Biochemist: The target is a bacterial EthD domain-containing protein: MIKRVSFLRRKEGMDREAFLAHWTGPHAAIVRQLPGLRGLRFGRVQSWTPEEAAWDGVGEVWFDSIEAAHEAFATEPYLAMLIADRKLFIGEAQSCFVEEQTVVPPPDGR

The starting binder is a nanobody: QVQLVESGGGLVQAGGSLRLACIASGRTSSIVTVAWFRQAPGKEREFVAAINLEFGITYYGESVKGRFTISRDNAKNTVYLQMNRLKPEDTAVYFCAAFPRGGRLRSGDLSTYFWGQGTQVTVSS

Predicted starting complex, target first:
């Protein structure tokens, strides 16, 4: 099991709530259909230093492997839809793949 | 099951217009995304346009952006592709495909999507 973590910043001048609504609505609707998707989670960034907050959201998607993730994101129509949709609301994004090791299990229902 | 029938293809001169229709029947309420693809002789299938039926948001391939418009008529279970300012390079067989909710496909398995038979569009110079 592999997770892709993405840090997202809204487009310059975009309202933060408009960014969050598009991300969790139309954008999520595309991601939900990706072949081999095992999980999807959106985190709305909560900053205790809001003047220096670089990111608006953290997205997490799970796949069986990096190869499965690459194949999923390369699948049409989702590839073309995701490329076009990101231009509507994302100003900057950074992503990496992580292999998770649970040290302390998260709370129930998480 | 969902069945898709394309119509509206034909021969048109460069600069002309055509409107393709993709008519869906069967269990259409499960469809979330409808897309148009095209395939020219000797070429790989190319994405043309898609519409998300839940949000009404449309997406286009770069080669057709600004010239083609995808739209829907929910009352008729029909998705249209309006093709304007047609060029000889738009000549291809055009296919519509439907992507159901909860019918999530395994990676690389496009055979579980619903596909139409295709309609020929020929643009003469």
């Amino acid at each position: 099991m592999i997770k892709r973590v993405s840090f997202l910043r809204r487009k310059e001048g975009m309202d933060r709530e408009a960014f969050l609504a598009h991300w969790t609505g139309p954008h999520a609707a595309i991601v939900r259909q990706l072949p081999g998707l095992r999980g999807l989670r959106f985190g709305r960034v909560q900053s205790w230093t809001p003047e220096e907050a670089a990111w608006d959201g953290v997205g997490e998607v799970w796949f069986d492997s990096i190869e499965a993730a690459h194949e999923a994101f390369a699948t049409e129509p989702y590839l073309a839809m995701l490329i076009a949709d990101r231009k509507l609301f994302i100003g900057e994004a950074q992503s990496c793949f992580v292999e998770e090791q649970t040290v302390v299990p998260p709370p129930d229902g998480r | 099951q969902v069945q898709l029938v394309e119509s509206g293809g034909g021969l048109v001169q460069a600069g002309g217009s055509l409107r393709l229709a993709c008519i869906a029947s069967g269990r259409t309420s499960s469809i979330v995304t409808v897309a148009w693809f095209r395939q020219a002789p000797g070429k790989e299938r190319e994405f043309v346009a898609a519409i998300n039926l839940e949000f009404g948001i449309t997406y286009y391939g770069e080669s057709v952006k600004g010239r083609f418009t995808i739209s829907r008529d929910n009352a008729k279970n029909t998705v249209y592709l309006q093709m304007n300012r047609l060029k000889p390079e738009d000549t291809a067989v055009y296919f519509c495909a439907a992507f159901p909710r909860g019918g999530r496909l395994r990676s690389g398995d496009l055979s579980t999507y619903f596909w139409g038979q295709g309609t020929q569009v020929t643009v003469s110079s």

Where do they meet?

Structural biologist: Mostly on two helical stretches of the target, one including Pro26, Ala29, Ile30, Arg32 and Gln33, the other Pro77, Tyr78, Met81, Ala84 and Asp85. The nanobody uses all three CDR loops and part of its framework. Numbering is sequential along each chain, not an antibody scheme. All structures and binding effects here are predictions and may be mistaken.

Biochemist: Taking the starting design as the parent, what does Phe55Tyr + Phe99Tyr do?

Structural biologist: The modelled interaction gets stronger, and this variant becomes the parent. Both rings keep their partners: Tyr55 in CDR2 lies against target Gly25, Pro26 and Ala29, and Tyr99 in CDR3 against target Pro77. The added hydroxyls make no evident hydrogen bond, so the contacts don't explain the gain.

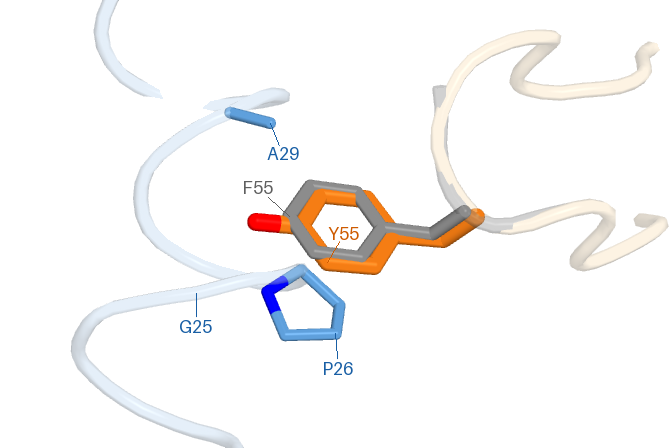
Phe55Tyr beside target Gly25, Pro26 and Ala29, with the old side chain gray, the new one orange and target residues blue. These views use one predicted model apiece and draw its polar contacts as dashes; the description keeps to bonds found in a majority of the models.

Biochemist: And Tyr59Phe + Tyr99Lys?

Structural biologist: Predicted affinity is far lower, with no reliable pose. In the parent, CDR2's Tyr59 rests on target Ile30, Met81, Ala84 and Asp85 and hydrogen-bonds to that aspartate. Phenylalanine lacks the hydroxyl, while lysine at 99 replaces the ring on target Pro77 with a flexible, charged chain. Either could be responsible.

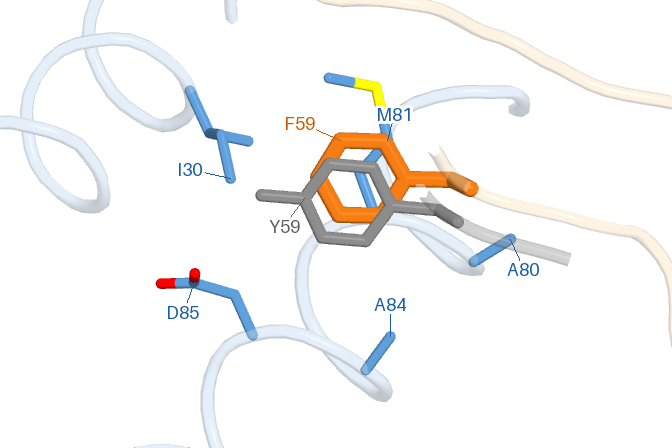
Tyr59Phe with target Ile30, Ala80, Met81, Ala84 and Asp85.

Biochemist: What about Thr33His + Ala50Gly?

Structural biologist: The modelled interaction gets much weaker, and the binder's placement is uncertain. Thr33 in CDR1 hydrogen-bonds to target Gln33, and both it and Ala50 in CDR2 touch target Met81. Histidine may fit poorly there, and glycine removes a methyl group from that packing.

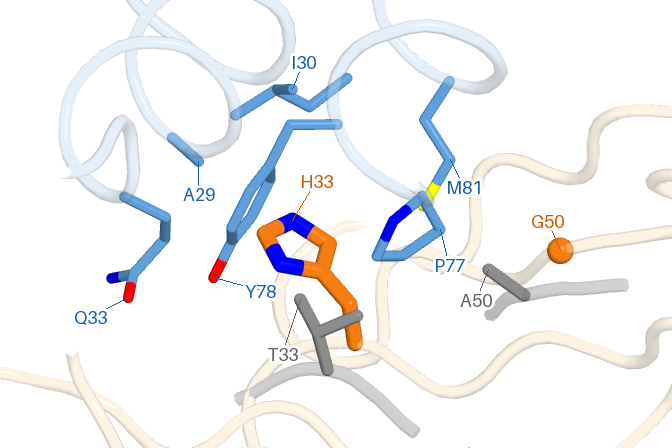
Thr33His + Ala50Gly with target Ala29, Ile30, Gln33, Pro77, Tyr78 and Met81.

Biochemist: How does Ala50Pro + Gly103Ser fare?

Structural biologist: Predicted affinity drops sharply, and no dependable complex emerges. Proline could distort the backbone that holds binder position 50 against target Met81. Gly103 in CDR3 only grazes target Arg32 in the parent, but serine's share of the loss is unknown.

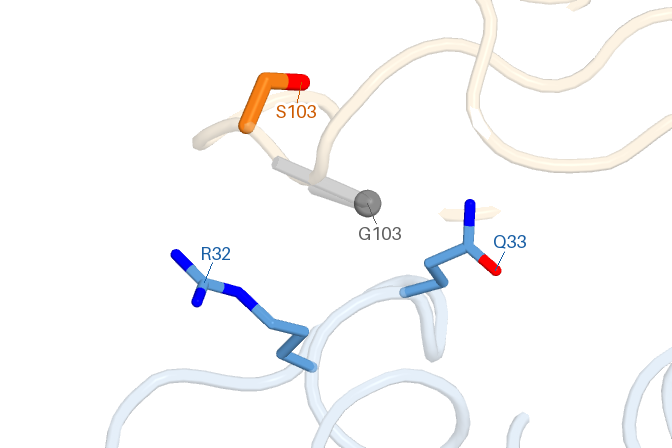
Gly103Ser near target Arg32 and Gln33, with the variant laid onto the parent's pose.

Biochemist: What happens with Asn52Leu?

Structural biologist: Predicted affinity is higher, and the edit carries forward. The CDR2 asparagine only brushes target Ala29, whereas leucine nestles against target Pro26, Ala29, Ile30 and Met81, bridging the helices. Burying a hydrophobic side chain in this nonpolar patch probably outweighs binder Tyr55 losing touch with target Ala29.

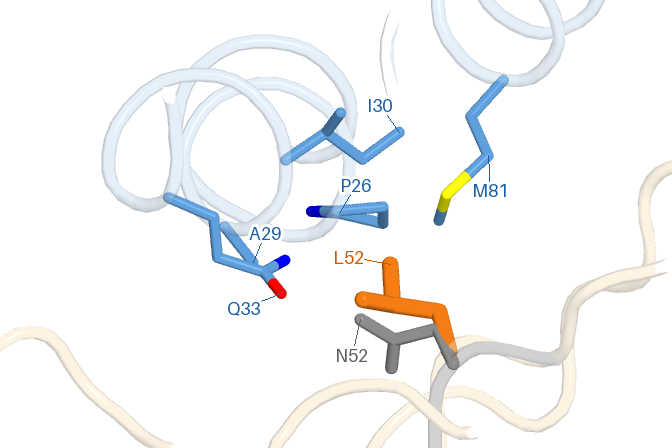
Asn52Leu with target Pro26, Ala29, Ile30, Gln33 and Met81.

Biochemist: And Ala35His + Tyr113Ser?

Structural biologist: That makes the modelled interaction far weaker. His35 in CDR1 keeps alanine's contact with target Pro77 and reaches target Met81, but binder Thr33 loses Met81 and framework Phe37 loses target Glu76. The larger side chain may push its neighbours away. In CDR3, serine also gives up Tyr113's by now marginal contact with target Tyr78, so the blame can't be assigned.

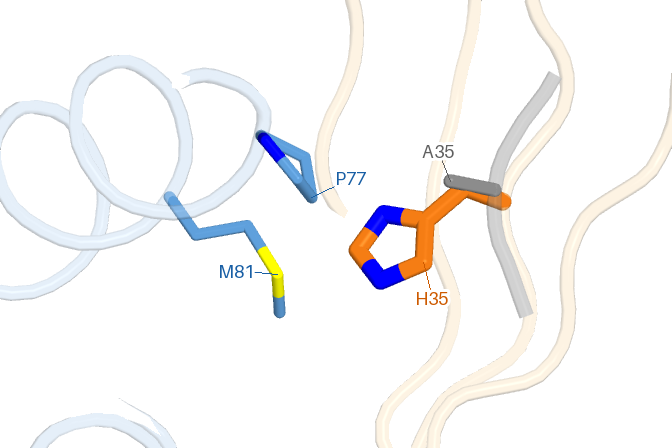
Ala35His with target Pro77 and Met81.

Biochemist: What comes of Ala50Asp + Leu52Ile?

Structural biologist: Predicted affinity is lower, and the binder adopts a different pose. Asp50 leaves target Met81 and hydrogen-bonds to target His70, while Ile52 lies on target His70, Phe73, Ala74 and Leu79. A charge may be unwelcome in the original nonpolar patch, though isoleucine's different branching could also matter.

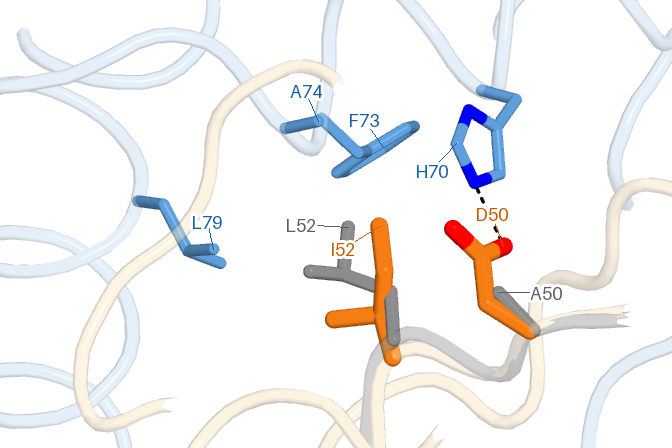
Ala50Asp + Leu52Ile with target His70, Phe73, Ala74 and Leu79, the parent laid onto the variant's pose.

Biochemist: What does Ile57Asp do in CDR2?

Structural biologist: The modelled interaction gets weaker. Aspartate still touches target Pro26, as isoleucine does, but brings a negative charge close to target Asp85. Repulsion and poorer hydrophobic packing are plausible causes, even though binder Tyr55 regains target Ala29.

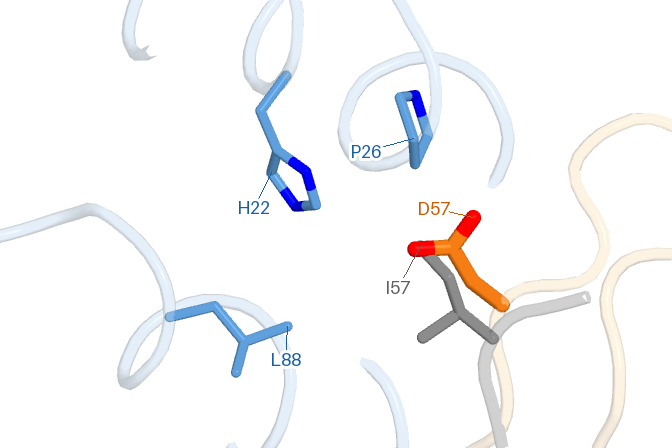
Ile57Asp with target His22, Pro26 and Leu88.

Biochemist: And Pro100Leu, in CDR3?

Structural biologist: Predicted affinity is essentially unchanged, so the parent stays. Proline has no lasting contact with the target, and leucine merely skims target Gln33, probably burying too little surface to matter.

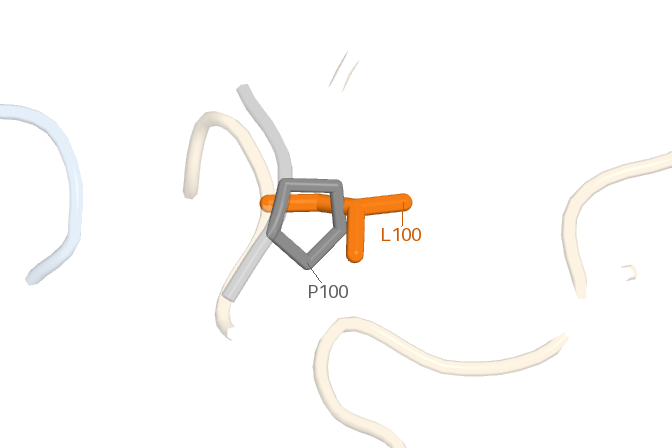
Pro100Leu, with no target residue near enough to be drawn.

Biochemist: How about Thr33Arg + Tyr59Pro?

Structural biologist: The modelled interaction gets drastically weaker, leaving no trustworthy pose. Arginine puts a long, charged chain where threonine meets target Gln33 and Met81. Proline removes the ring lying on target Met81 and Ala84, along with the hydrogen bond to target Asp85. Either disruption might suffice.

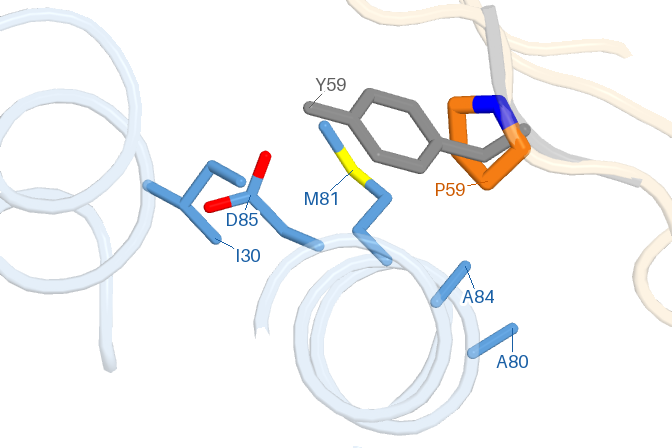
Tyr59Pro with target Ile30, Ala80, Met81, Ala84 and Asp85, the variant laid onto the parent's pose.

Biochemist: What is the effect of Ala50Tyr + Tyr55Leu?

Structural biologist: Much lower predicted affinity, with the binding geometry unresolved. Tyrosine may be too large for the space alanine fills beside target Met81, and leucine lacks the flat ring that covers target Gly25 and Pro26. Their effects can't be separated.

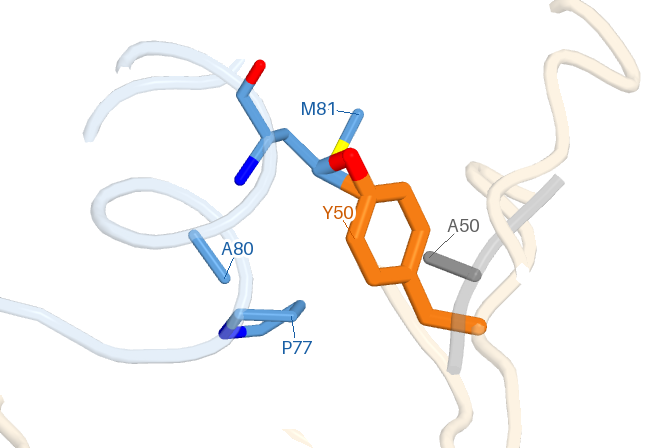
Ala50Tyr with target Pro77, Ala80 and Met81.

Biochemist: And Val32Ala + Arg101Asp?

Structural biologist: The modelled interaction gets stronger, and both edits enter the parent. Binder Arg101 in CDR3 sits near target Arg32, positive against positive, whereas Asp101 forms a salt bridge with it. Ala32 in CDR1 keeps valine's contact with target Gln33, and binder Tyr55 recovers target Ala29. Turning repulsion into attraction is the likeliest explanation, although neither edit appears alone.

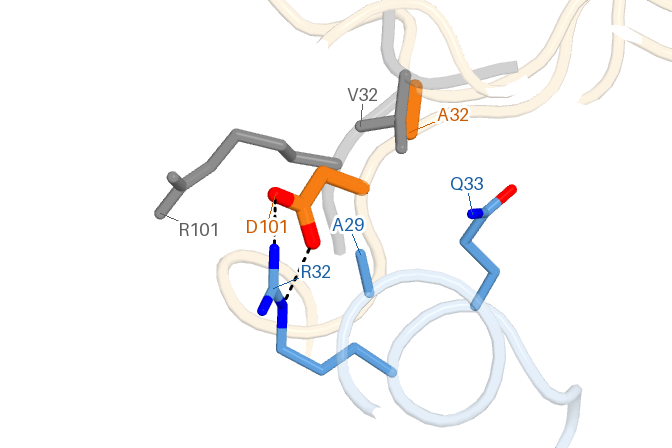
Val32Ala + Arg101Asp with target Ala29, Arg32 and Gln33.

Biochemist: What does Thr33Ser + Gly103Arg give?

Structural biologist: Predicted affinity falls. Serine keeps the hydrogen bond to target Gln33 but, lacking threonine's methyl, loses target Met81. In this parent, Gly103 makes a backbone-to-backbone hydrogen bond with target Arg32. Arginine instead lies against that residue, bringing like charges together. Both changes could contribute.

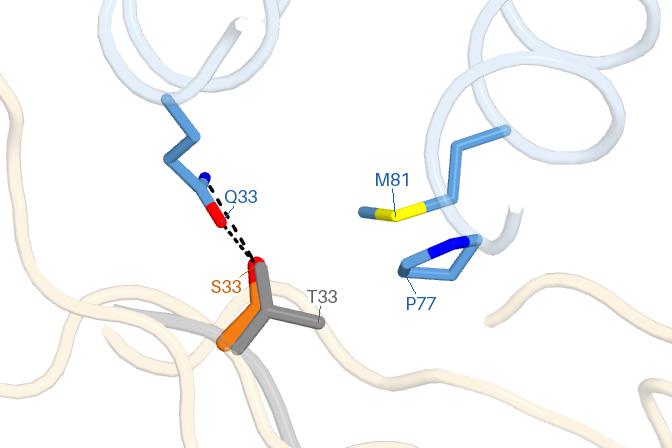
Thr33Ser with target Gln33, Pro77 and Met81.

Biochemist: And Thr33Trp by itself?

Structural biologist: The modelled interaction is weaker. Tryptophan spreads over target Pro77, Tyr78 and Met81, but the hydrogen bond to target Gln33 disappears. Binder Ala32 also loses Gln33, and binder Leu52 and Tyr55 lose target Ala29. The bulky ring seems to gain contact with one helix at the expense of the other.

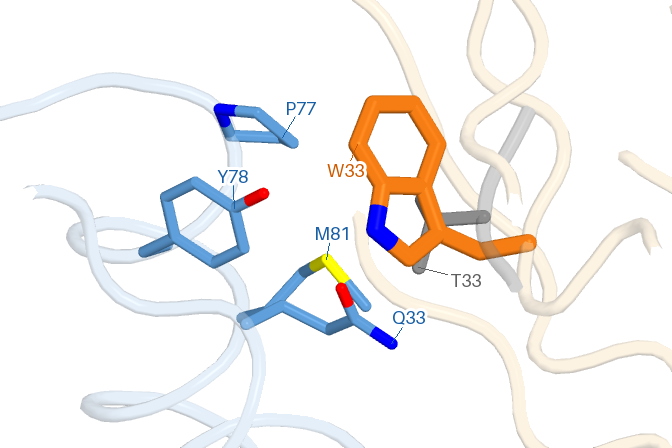
Thr33Trp with target Gln33, Pro77, Tyr78 and Met81.

Biochemist: How does Val34Ile + Gly103Ala compare?

Structural biologist: Predicted affinity stays about level, and the parent is retained. Neither valine nor isoleucine at CDR1 position 34 engages the target steadily. Ala103 trades glycine's backbone hydrogen bond for packing against target Arg32.

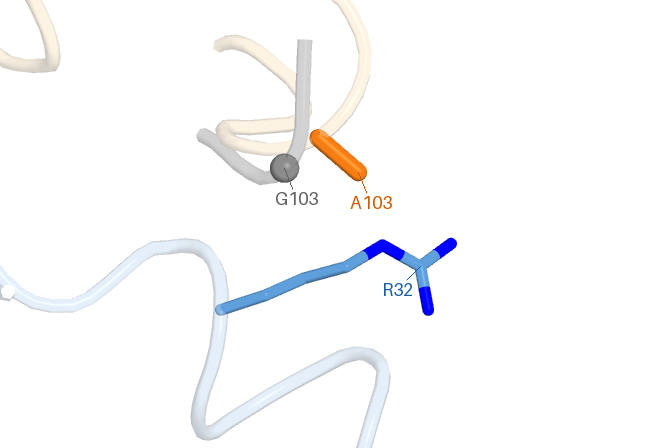
Gly103Ala from the paired edit, with target Arg32.

Biochemist: And Gly103Ala alone?

Structural biologist: There is no appreciable change in the modelled interaction, so glycine remains. Here alanine makes no persistent target contact at all. That suggests the backbone hydrogen bond to target Arg32 contributes little, and that Val34Ile is roughly neutral too.

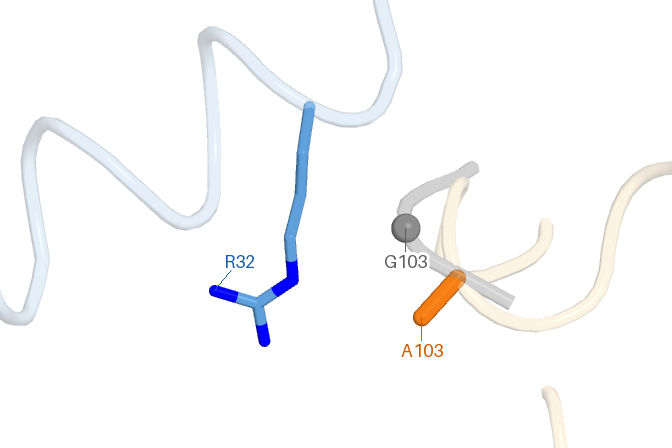
Gly103Ala as a single edit, with target Arg32.

Biochemist: Which design comes out best overall?

Structural biologist: The one carrying Val32Ala + Asn52Leu + Phe55Tyr + Phe99Tyr + Arg101Asp. Its predicted affinity is far higher than the starting design's, and its interface is modelled with confidence.

Its sequence is: QVQLVESGGGLVQAGGSLRLACIASGRTSSIATVAWFRQAPGKEREFVAAILLEYGITYYGESVKGRFTISRDNAKNTVYLQMNRLKPEDTAVYFCAAYPDGGRLRSGDLSTYFWGQGTQVTVSS

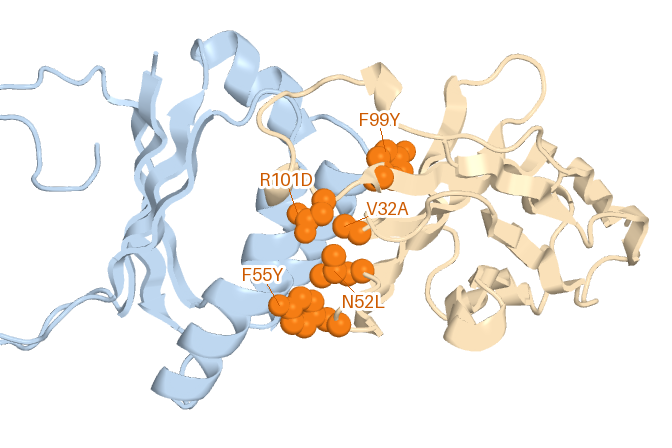
The whole final complex, with the target pale blue, the binder pale orange and side chains that differ from the start as orange spheres.

Biochemist: So what does this target want from a binder?

Structural biologist: The predictions favor close nonpolar packing across both helices. Leucine at binder position 52, filling the patch of target Pro26, Ala29, Ile30 and Met81, has the clearest support. Around it, the best design has small alanines at 35 and 50, hydrophobic Ile57 on target Pro26, and threonine at 33, which both hydrogen-bonds to target Gln33 and touches target Met81.

Aromatic rings complete the surface: Tyr55 on target Gly25, Pro26 and Ala29, Tyr99 on target Pro77 and Tyr78, and Tyr59 on target Met81 with a hydrogen bond to target Asp85. Framework Phe37 and Phe47 cover target Glu76 and Pro77, though no variant probes them. Aspartate at binder 101 complements target Arg32, while binder positions 34, 100 and 103 tolerate the modest nonpolar substitutions tried.

The predictions disfavor bulk at binder 33 and negative charge at 57, near target Asp85. Less certainly, since the evidence comes from paired edits, they argue against enlarging binder 35, replacing Ala50, losing the tyrosines at 55, 59 or 99, and placing positive charge beside target Arg32.